# Designing a minibinder against RecF

The target was the DNA replication and repair protein RecF from Bacteroidales, possibly a single domain of it.

Target sequence: MPTLSKIVVKDFRNIEFQELCFSPNVNCISGNNGEGKTNLLDAVYYLSMTKSAFPSPDRSNWRYGSQGFTIGGTYRMENGLESRFSLKCGADGKQMVRDDKTIEKLSSHIGTLPVVMVSPADGSLVSESGDDRRRLCNAVLSQMDAEYLAAVQSYNRLLAQRNRILKDLPDTALLEILDLQMEKAAGLIFEARNKYAAQMEPVVAQYYKLISGGRETVGLSYRSELSQASLGELFARNRERDIQLRYTSSGIQRDDFVFTMDGHPILRAGSQGQQKSFLVALKFAQYEIMKSAYGFAPMLLLDDVFDKLDLSRISNLIGMVAGSDFGQIFITDTDEKRLRSIVDRITSDRAYFNAVGGQFTRI

Starting binder: SDEEEELARLLLDRIDRFYGRHFGDFFDDWDSEFYGDDSDDDSDDEFDRRENSFDEESYQEFLRDLKELLAELRRRRRR

In silico complex, binder last:
């Protein structure tokens, strides 16, 4: 599996310049909130996904007063050879270089350095809006399935084109041409999202029981208009309506994933602790699904994961997912003693760091 | 027909050239968060910025090209 041995971060959020060497197994970062723990994990995420784990423009992540940021990483790849990746973001845009060769399409890098992030920001996944739930699905499937990523890119481009045409040139023959192309992409997306939800539900339920110890039954299902009719049928049925509305009213952009507890939406049925337990279970299920798809474990980034959870249960869970095919894990917490008491029981191959003002010291 | 399929291909190619010239790598991202007018507005800011940047003359030429291809397509369908 790809293992991050060294990172170099320049002008990224509160990090002016840092160069760190990591354990191939477990890396623990302690420090007070606001000192840069999350920023370091997000820099690692950027190397994998070319964007922040947290929805924000790349420009908002420049260190205040800088001209952009650079994140470099040295990885030991699955074949045992080293590769060096560098992501630069500045006024001229965003560029990634692998071993001194520019990557022409950033999307071709997705899936090269598999990653899962568990974060307090995951709370947005239980919100009324399905936007973050669709984004999460895309993040996972785009890493594992290049055909899925291509289909999503094509669909989004065609949707933009369709909406413009509905506004400026609502010609039926033109719409029919676009609709055929969109139907092809949507079919691939729909089938992949169906499989994703079906694979995820039993695994989420398993991890939820381990994390929470509760007897309640959790569920995950996929909601799509395409379960009722093909996109082509929906577009034909709604063509006059879409022309009058001047936008596209149907399609996979309206898909959602429904999280339930005892058959009820978890937003309304679950306590804050139950919701957090579910979201952590969701992310560990994604880790498991990705591990199965790759044949090795993705990198696991655990940001402030111990807060508001049963410490014993989450500690056992971390030990379990690290146990058989040990992947590289990064863990943050405010309390160094808590980190040591947990991680020392898991492995002797670990490193500890302290974060102060965007600087990180091995301790 | 083969002629209709070729005209459809030409229409799609013209649309792709215009959007490629003006949106470049926007749709290359795994997280291109465009969902149109029917969703929350927080995902569309970069798309809106790029869309507002294109030249009006270039856009009118694009529309003229589409109209010409559509007129040819309609003519062929009547044969």
């Amino acid at each position: 599996m790809p293992t991050l041995s060294k990172i170099v971060v320049k002008d990224f959020r509160n990090i002016e310049f840092q160069e760190l060497c990591f354990s191939p197994n477990v890396n623990c970062i302690s420090g007070n909130n606001g000192e840069g723990k999350t920023n370091l994990l997000d820099a690692v995420y950027y190397l994998s996904m070319t964007k922040s784990a947290f929805p924000s423009p790349d420009r908002s992540n420049w260190r205040y007063g800088s001209q952009g940021f650079t994140i470099g990483g040295t990885y030991r790849m699955e074949n045992g050879l080293e590769s060096r990746f560098s992501l630069k973001c500045g006024a001229d845009g965003k560029q990634m270089v692998r071993d001194d060769k520019t990557i022409e399409k950033l999307s071709s890098h997705i899936g090269t350095l598999p990653v899962v992030m568990v974060s307090p920001a995951d709370g947005s996944l239980v919100s009324e809006s399905g936007d973050d739930r669709r984004r999460l699905c895309n993040a996972v499937l785009s890493q594992m399935d290049a055909e899925y990523l291509a289909a999503v890119q094509s669909y989004n481009r065609l949707l933009a084109q369709r909406n413009r045409i509905l506004k400026d040139l609502p010609d039926t023959a033109l719409l029919e041409i676009l609709d055929l192309q969109m139907e092809k992409a949507a079919g691939l997306i729909f089938e992949a999202r169906n499989k994703y939800a079906a694979q995820m539900e039993p695994v989420v339920a398993q991890y939820y029981k381990l994390i929470s110890g509760g007897r309640e039954t959790v569920g995950l299902s996929y909601r799509s208009e395409l379960s009722q009719a093909s996109l082509g049928e929906l577009f034909a049925r709604n063509r006059e309506r879409d022309i009058q509305l001047r936008y596209t009213s149907s399609g996979i952009q309206r898909d959602d994933f429904v999280f339930t507890m005892d058959g009820h939406p978890i937003l309304r049925a679950g306590s804050q602790g139950q919701q957090k337990s579910f979201l952590v279970a969701l992310k560990f299920a994604q880790y498991e699904i990705m591990k199965s798809a790759y044949g090795f474990a993705p990198m696991l980034l655990l940001d402030d994961v111990f807060d508001k959870l049963d410490l014993s249960r989450i500690s056992n869970l971390i030990g379990m997912v690290a146990g058989s095919d040990f992947g590289q894990i990064f863990i943050t917490d405010t309390d160094e003693k808590r980190l040591r008491s947990i991680v020392d029981r898991i492995t002797s191959d670990r490193a500890y760091f302290n974060a102060v003002g965007g600087q990180f010291t091995r301790i | 027909s083969d002629e209709e399929e070729e005209l459809a291909r030409l229409l799609l190619d013209r649309i792709d050239r215009f959007y490629g010239r003006h949106f470049g790598d926007f749709f290359d991202d795994w997280d291109s968060e465009f969902y149109g007018d029917d969703s929350d507005d927080d995902s569309d800011d970069e798309f809106d910025r790029r869309e507002n940047s294109f030249d009006e003359e270039s856009y009118q030429e694009f529309l003229r090209d589409l109209k010409e291809l559509l007129a040819e397509l309609r003519r062929r369908r009547r044969r």

All structures and outcomes here were computed, and none was confirmed by experiment.

## Binder helices 3 and 1

The first candidate carried Tyr59Trp in binder helix 3, where the tyrosine lay against target Arg164 and Asp168 and hydrogen-bonded to the latter. It underperformed in silico, so the starting design remained the incumbent. Tryptophan touched both residues but lost the hydrogen bond, suggesting that the tyrosine hydroxyl mattered more than ring size.

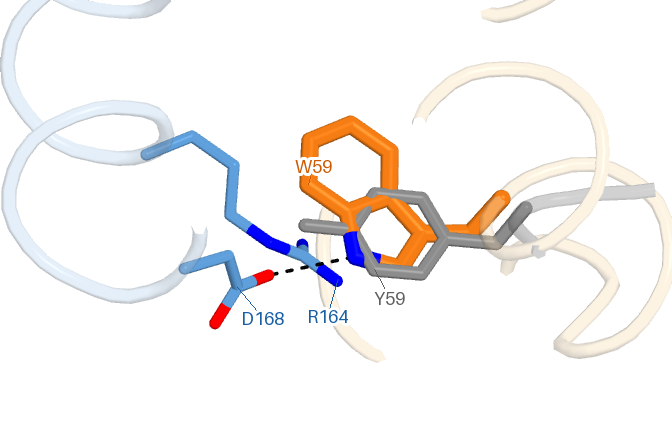
Tyr59Trp beside target Arg164 and Asp168, with the old side chain in gray, the new one in orange and target residues in blue. In every panel, a dashed line is a polar contact in that particular model; the discussion ignores those that don't recur across predictions.

In helix 1, Ile15Leu replaced a side chain resting on target Gln161. Predicted affinity rose, and this candidate became the incumbent. Leucine kept that contact and also reached target Ile165 and Leu178. Branching one carbon farther from the backbone probably suited this hydrophobic patch.

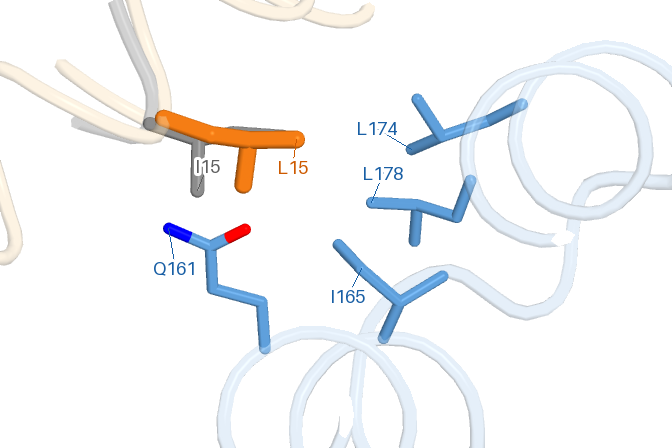
Ile15Leu with target Gln161, Ile165, Leu174 and Leu178.

## The binder loop and helix 3

The next candidate combined Glu33Trp/Gly36Ser/Leu66Trp. In the loop, Glu33 had grazed target Arg135 and Gly36 had grazed target Tyr247, while Leu66 in helix 3 sat against target Leu169. The combination was predicted to impair binding severely and was dropped. Trp33 leaned on target Arg135, Ser36 hydrogen-bonded to target Arg134, and Trp66 met target Leu174. The binder also shifted, loosening Leu12, Tyr19 and Phe27 from some of their partners. The added bulk may have forced this movement, though no single replacement could be blamed.

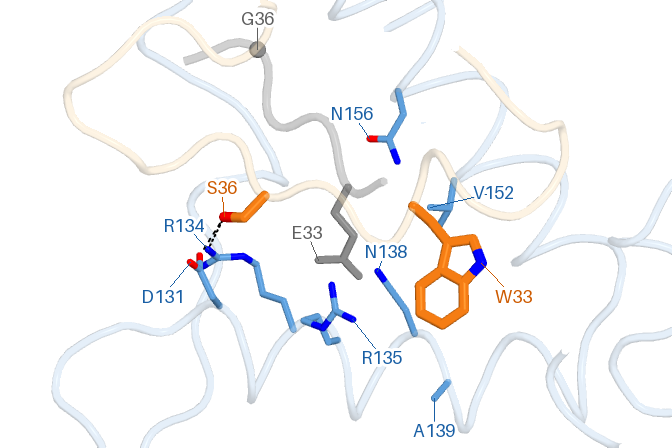
Glu33Trp and Gly36Ser near target Arg134, Arg135 and Asn156, with the old binder laid onto the new pose.

Ser32Arg altered a loop residue that only brushed target Asn156. This candidate was predicted to bind far more weakly than the incumbent. The backbone of Arg32 hydrogen-bonded to Asn156, but binder Asp28 lost its hydrogen bonds to target Ser107 and the Leu106 backbone. A long, positive side chain may have unsettled an acidic loop that faced target Lys51 and Arg135.

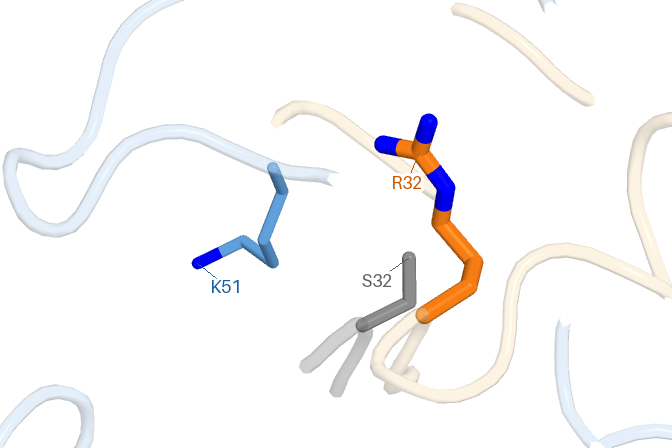
Ser32Arg with target Lys51.

In helix 3, Leu73Tyr enlarged a residue in marginal contact with target Ala173 and Ile177. Predicted affinity was essentially unchanged, and the incumbent stayed. The ring settled more fully against both residues, so extra contact at this spot apparently added little.

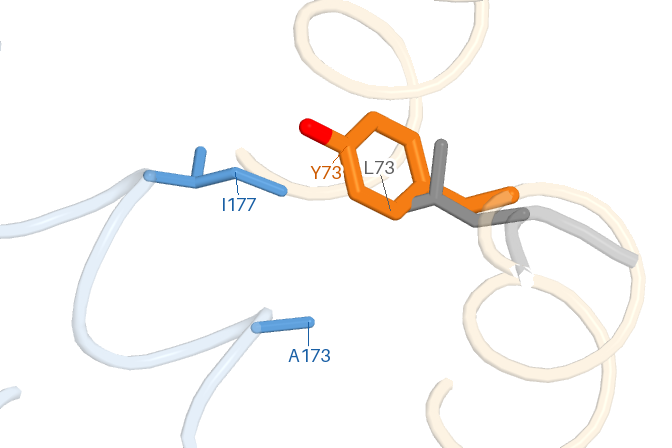
Leu73Tyr beside target Ala173 and Ile177.

## Helix 2 and the loop preceding it

Phe34Met/Phe47Leu/Glu51Asp changed the loop and helix 2 together. Binder Phe34 had covered target Asn156, Leu159 and Ala160, and Phe47 had also touched Ala160. Binder Glu51 had lain along target Arg164, forming a salt bridge. Predicted affinity fell sharply, and the set was discarded. Met34 and Leu47 made only glancing contacts, while Asp51 kept the salt bridge without the packing. Binder Phe54 and Tyr59 also lost interactions with Arg164. Thinner coverage of this target helix was a plausible cause, but this candidate could not separate the replacements.

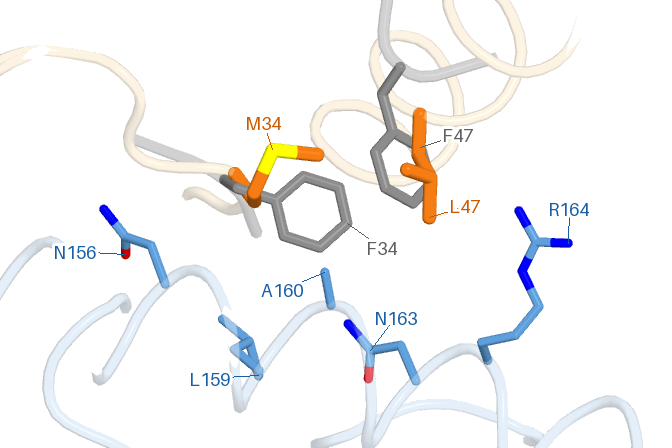
Phe34Met and Phe47Leu near target Asn156, Leu159, Ala160 and Arg164.

Phe34Gly removed the binder ring from target Asn156, Leu159 and Ala160 altogether. The candidate performed about as well as the incumbent in silico and did not displace it. Glycine made no lasting contact, while binder Trp30 gained one with target Asn138. The ring therefore seemed dispensable, which made Phe34Met a less likely cause of the previous loss.

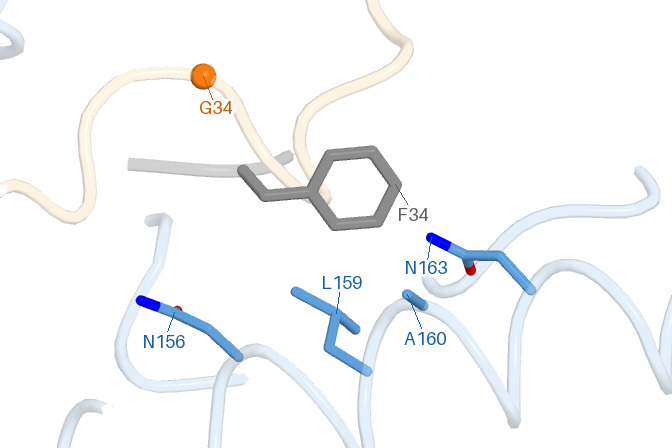
Phe34Gly with target Asn156, Leu159, Ala160 and Asn163.

Asp31Leu/Asp37Pro/Leu66Arg came next. Binder Asp31 had formed salt bridges with target Lys51 and Arg135, Asp37 had skimmed target Tyr247, and Leu66 had rested on target Leu169. The candidate underperformed badly in silico and was set aside. The binder could not be placed reliably, so its new contacts were unknown. Removing a paired charge, stiffening the loop and putting arginine on a hydrophobic surface could each have contributed.

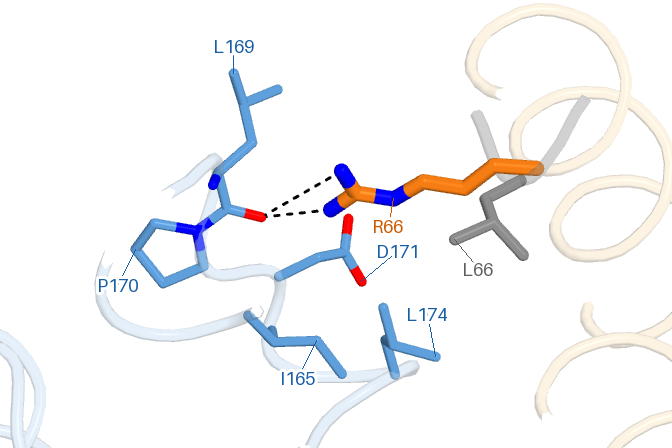
Leu66Arg near target Ile165, Leu169 and Leu174.

Asp37Gln neutralized the loop residue that had lightly touched target Tyr247. Predicted binding held about level, leaving the incumbent in place. Gln37 found no stable partner, suggesting that the charge at this peripheral position mattered little.

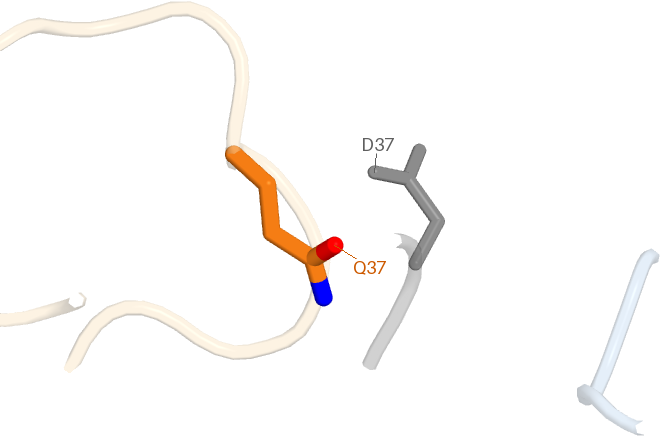
Asp37Gln, with the old binder laid onto the new pose and no target residue close enough to be drawn.

Glu51Asp, now alone, shortened the helix 2 side chain that both lay along target Arg164 and paired with its charge. This replacement was predicted to impair binding greatly and was not kept. The salt bridge again survived while the packing disappeared. Binder Phe54 left Arg164, and binder Leu11 and Tyr19 lost contact with target Leu174 and Ala160, respectively. A new salt bridge from binder Asp44 to target Lys167 did not compensate. Glutamate's extra methylene probably allowed the right spacing, and its removal could by itself account for the loss with Phe34Met/Phe47Leu/Glu51Asp.

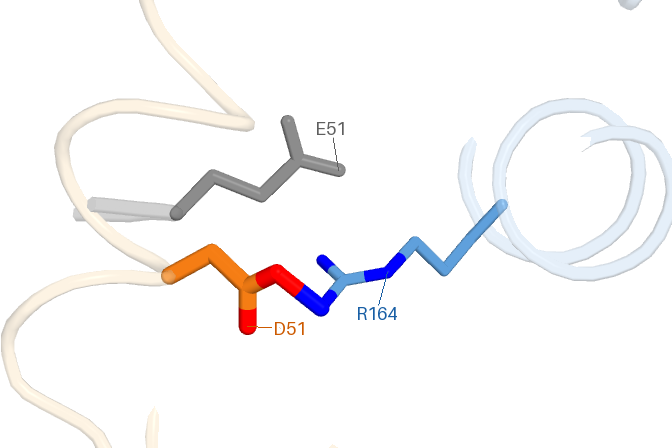
Glu51Asp beside target Arg164.

## The loop and the terminal helices

Trp30Pro/Asp31Gly/Tyr35Ser reworked the loop. Binder Trp30 had nestled among target Met49, Ile110 and Ala139 and hydrogen-bonded to the Met49 backbone. Asp31 had paired with target Lys51 and Arg135, and Tyr35 had only skirted target Arg134, Leu159 and Gln253. Predicted affinity fell steeply, so the incumbent stood. No dependable arrangement of the complex emerged. Losing the indole and its neighboring charge was a likely cause, although neither loss was tested alone.

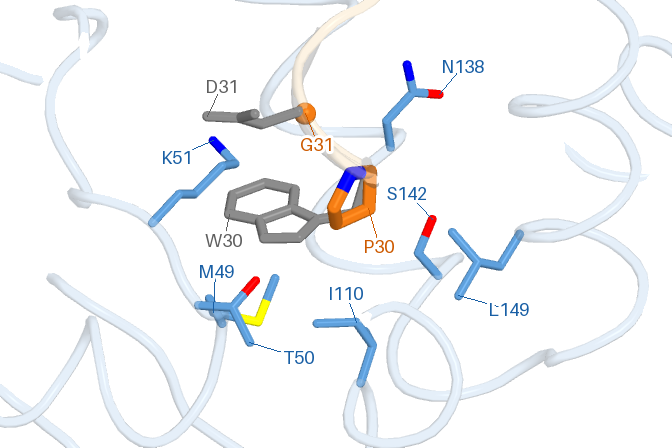
Trp30Pro and Asp31Gly near target Met49, Lys51 and Ile110.

Leu12Arg/Asp16Leu/Lys67Gln involved helices 1 and 3. Binder Leu12 had contacted target Ile177 and Gln181, Asp16 had formed a salt bridge with target Arg157 and a hydrogen bond with target Gln161, and Lys67 had lain against target Leu169. Much weaker binding was predicted, and the candidate was dropped. Its position on the target was too uncertain to assign contacts. Helix 1 now offered a charge to a largely nonpolar site and a hydrocarbon to a charged one, a plausible mismatch, though the individual effects were unresolved.

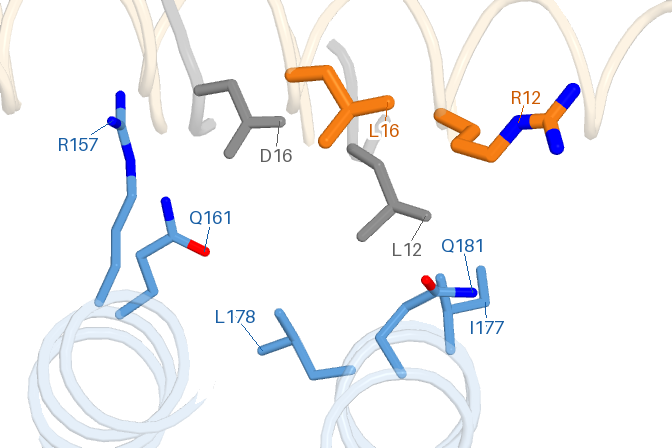
Leu12Arg and Asp16Leu near target Arg157, Gln161, Ile177 and Gln181, with the variant laid onto the earlier design's pose.

In Asp2Ala/Glu33Gln/Arg74Tyr, the original binder Asp2 had no persistent target partner, Glu33 had grazed target Arg135, and Arg74 had formed a salt bridge with target Asp171. This candidate outperformed the incumbent in silico and replaced it. Ala2 stayed clear of the target, and Gln33 brushed target Asn156. Tyr74 hydrogen-bonded to Asp171 while lying against it and target Ala173, and binder Phe34 gained contacts with target Arg134 and Ile252. Tyrosine's combination of polar and nonpolar contact may have helped, but no replacement was isolated.

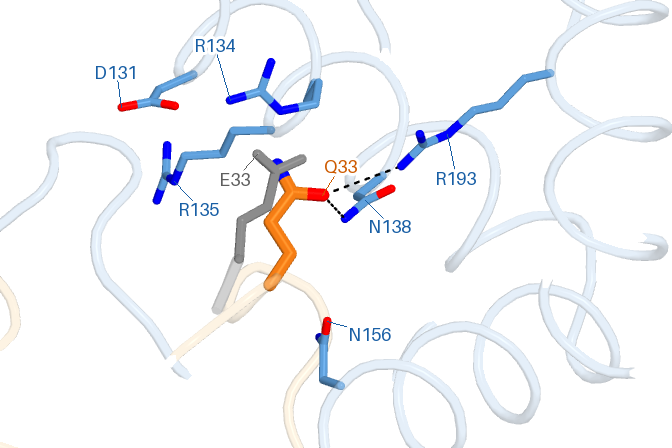
Glu33Gln near target Arg134, Arg135 and Asn156.

## The whole interface

The best design combined Ile15Leu with Asp2Ala/Glu33Gln/Arg74Tyr. It had a confidently modelled interface and was predicted to bind far more tightly than the starting design.

Final binder: SAEEEELARLLLDRLDRFYGRHFGDFFDDWDSQFYGDDSDDDSDDEFDRRENSFDEESYQEFLRDLKELLAELYRRRRR

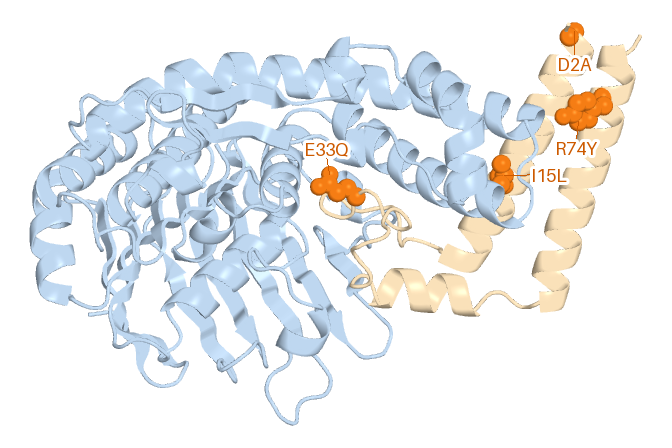
The final complex, with the target in pale blue, the binder in pale orange and side chains that differ from the start as orange spheres.

## What RecF wants from a binder

The clearest preferences in the predictions came from single replacements. They favored leucine at binder position 15 for the hydrophobic patch around target Leu178, tyrosine at 59 for hydrogen bonding to target Asp168, and glutamate at 51, long enough to lie along target Arg164.

With less certainty, because the evidence came from combined replacements, they favored hydrophobic Leu12 and Leu66, acidic Asp16 and Asp31 opposite positive target residues, aromatic Trp30 against target Met49 and Ile110, and Tyr74 beside target Asp171. Binder positions 34, 37 and 73 tolerated the single changes tried.

The predictions argued against arginine at 32, aspartate at 51 and tryptophan at 59, and against sets of replacements that stripped the loop of Trp30 or Asp31 or put charges on hydrophobic contacts.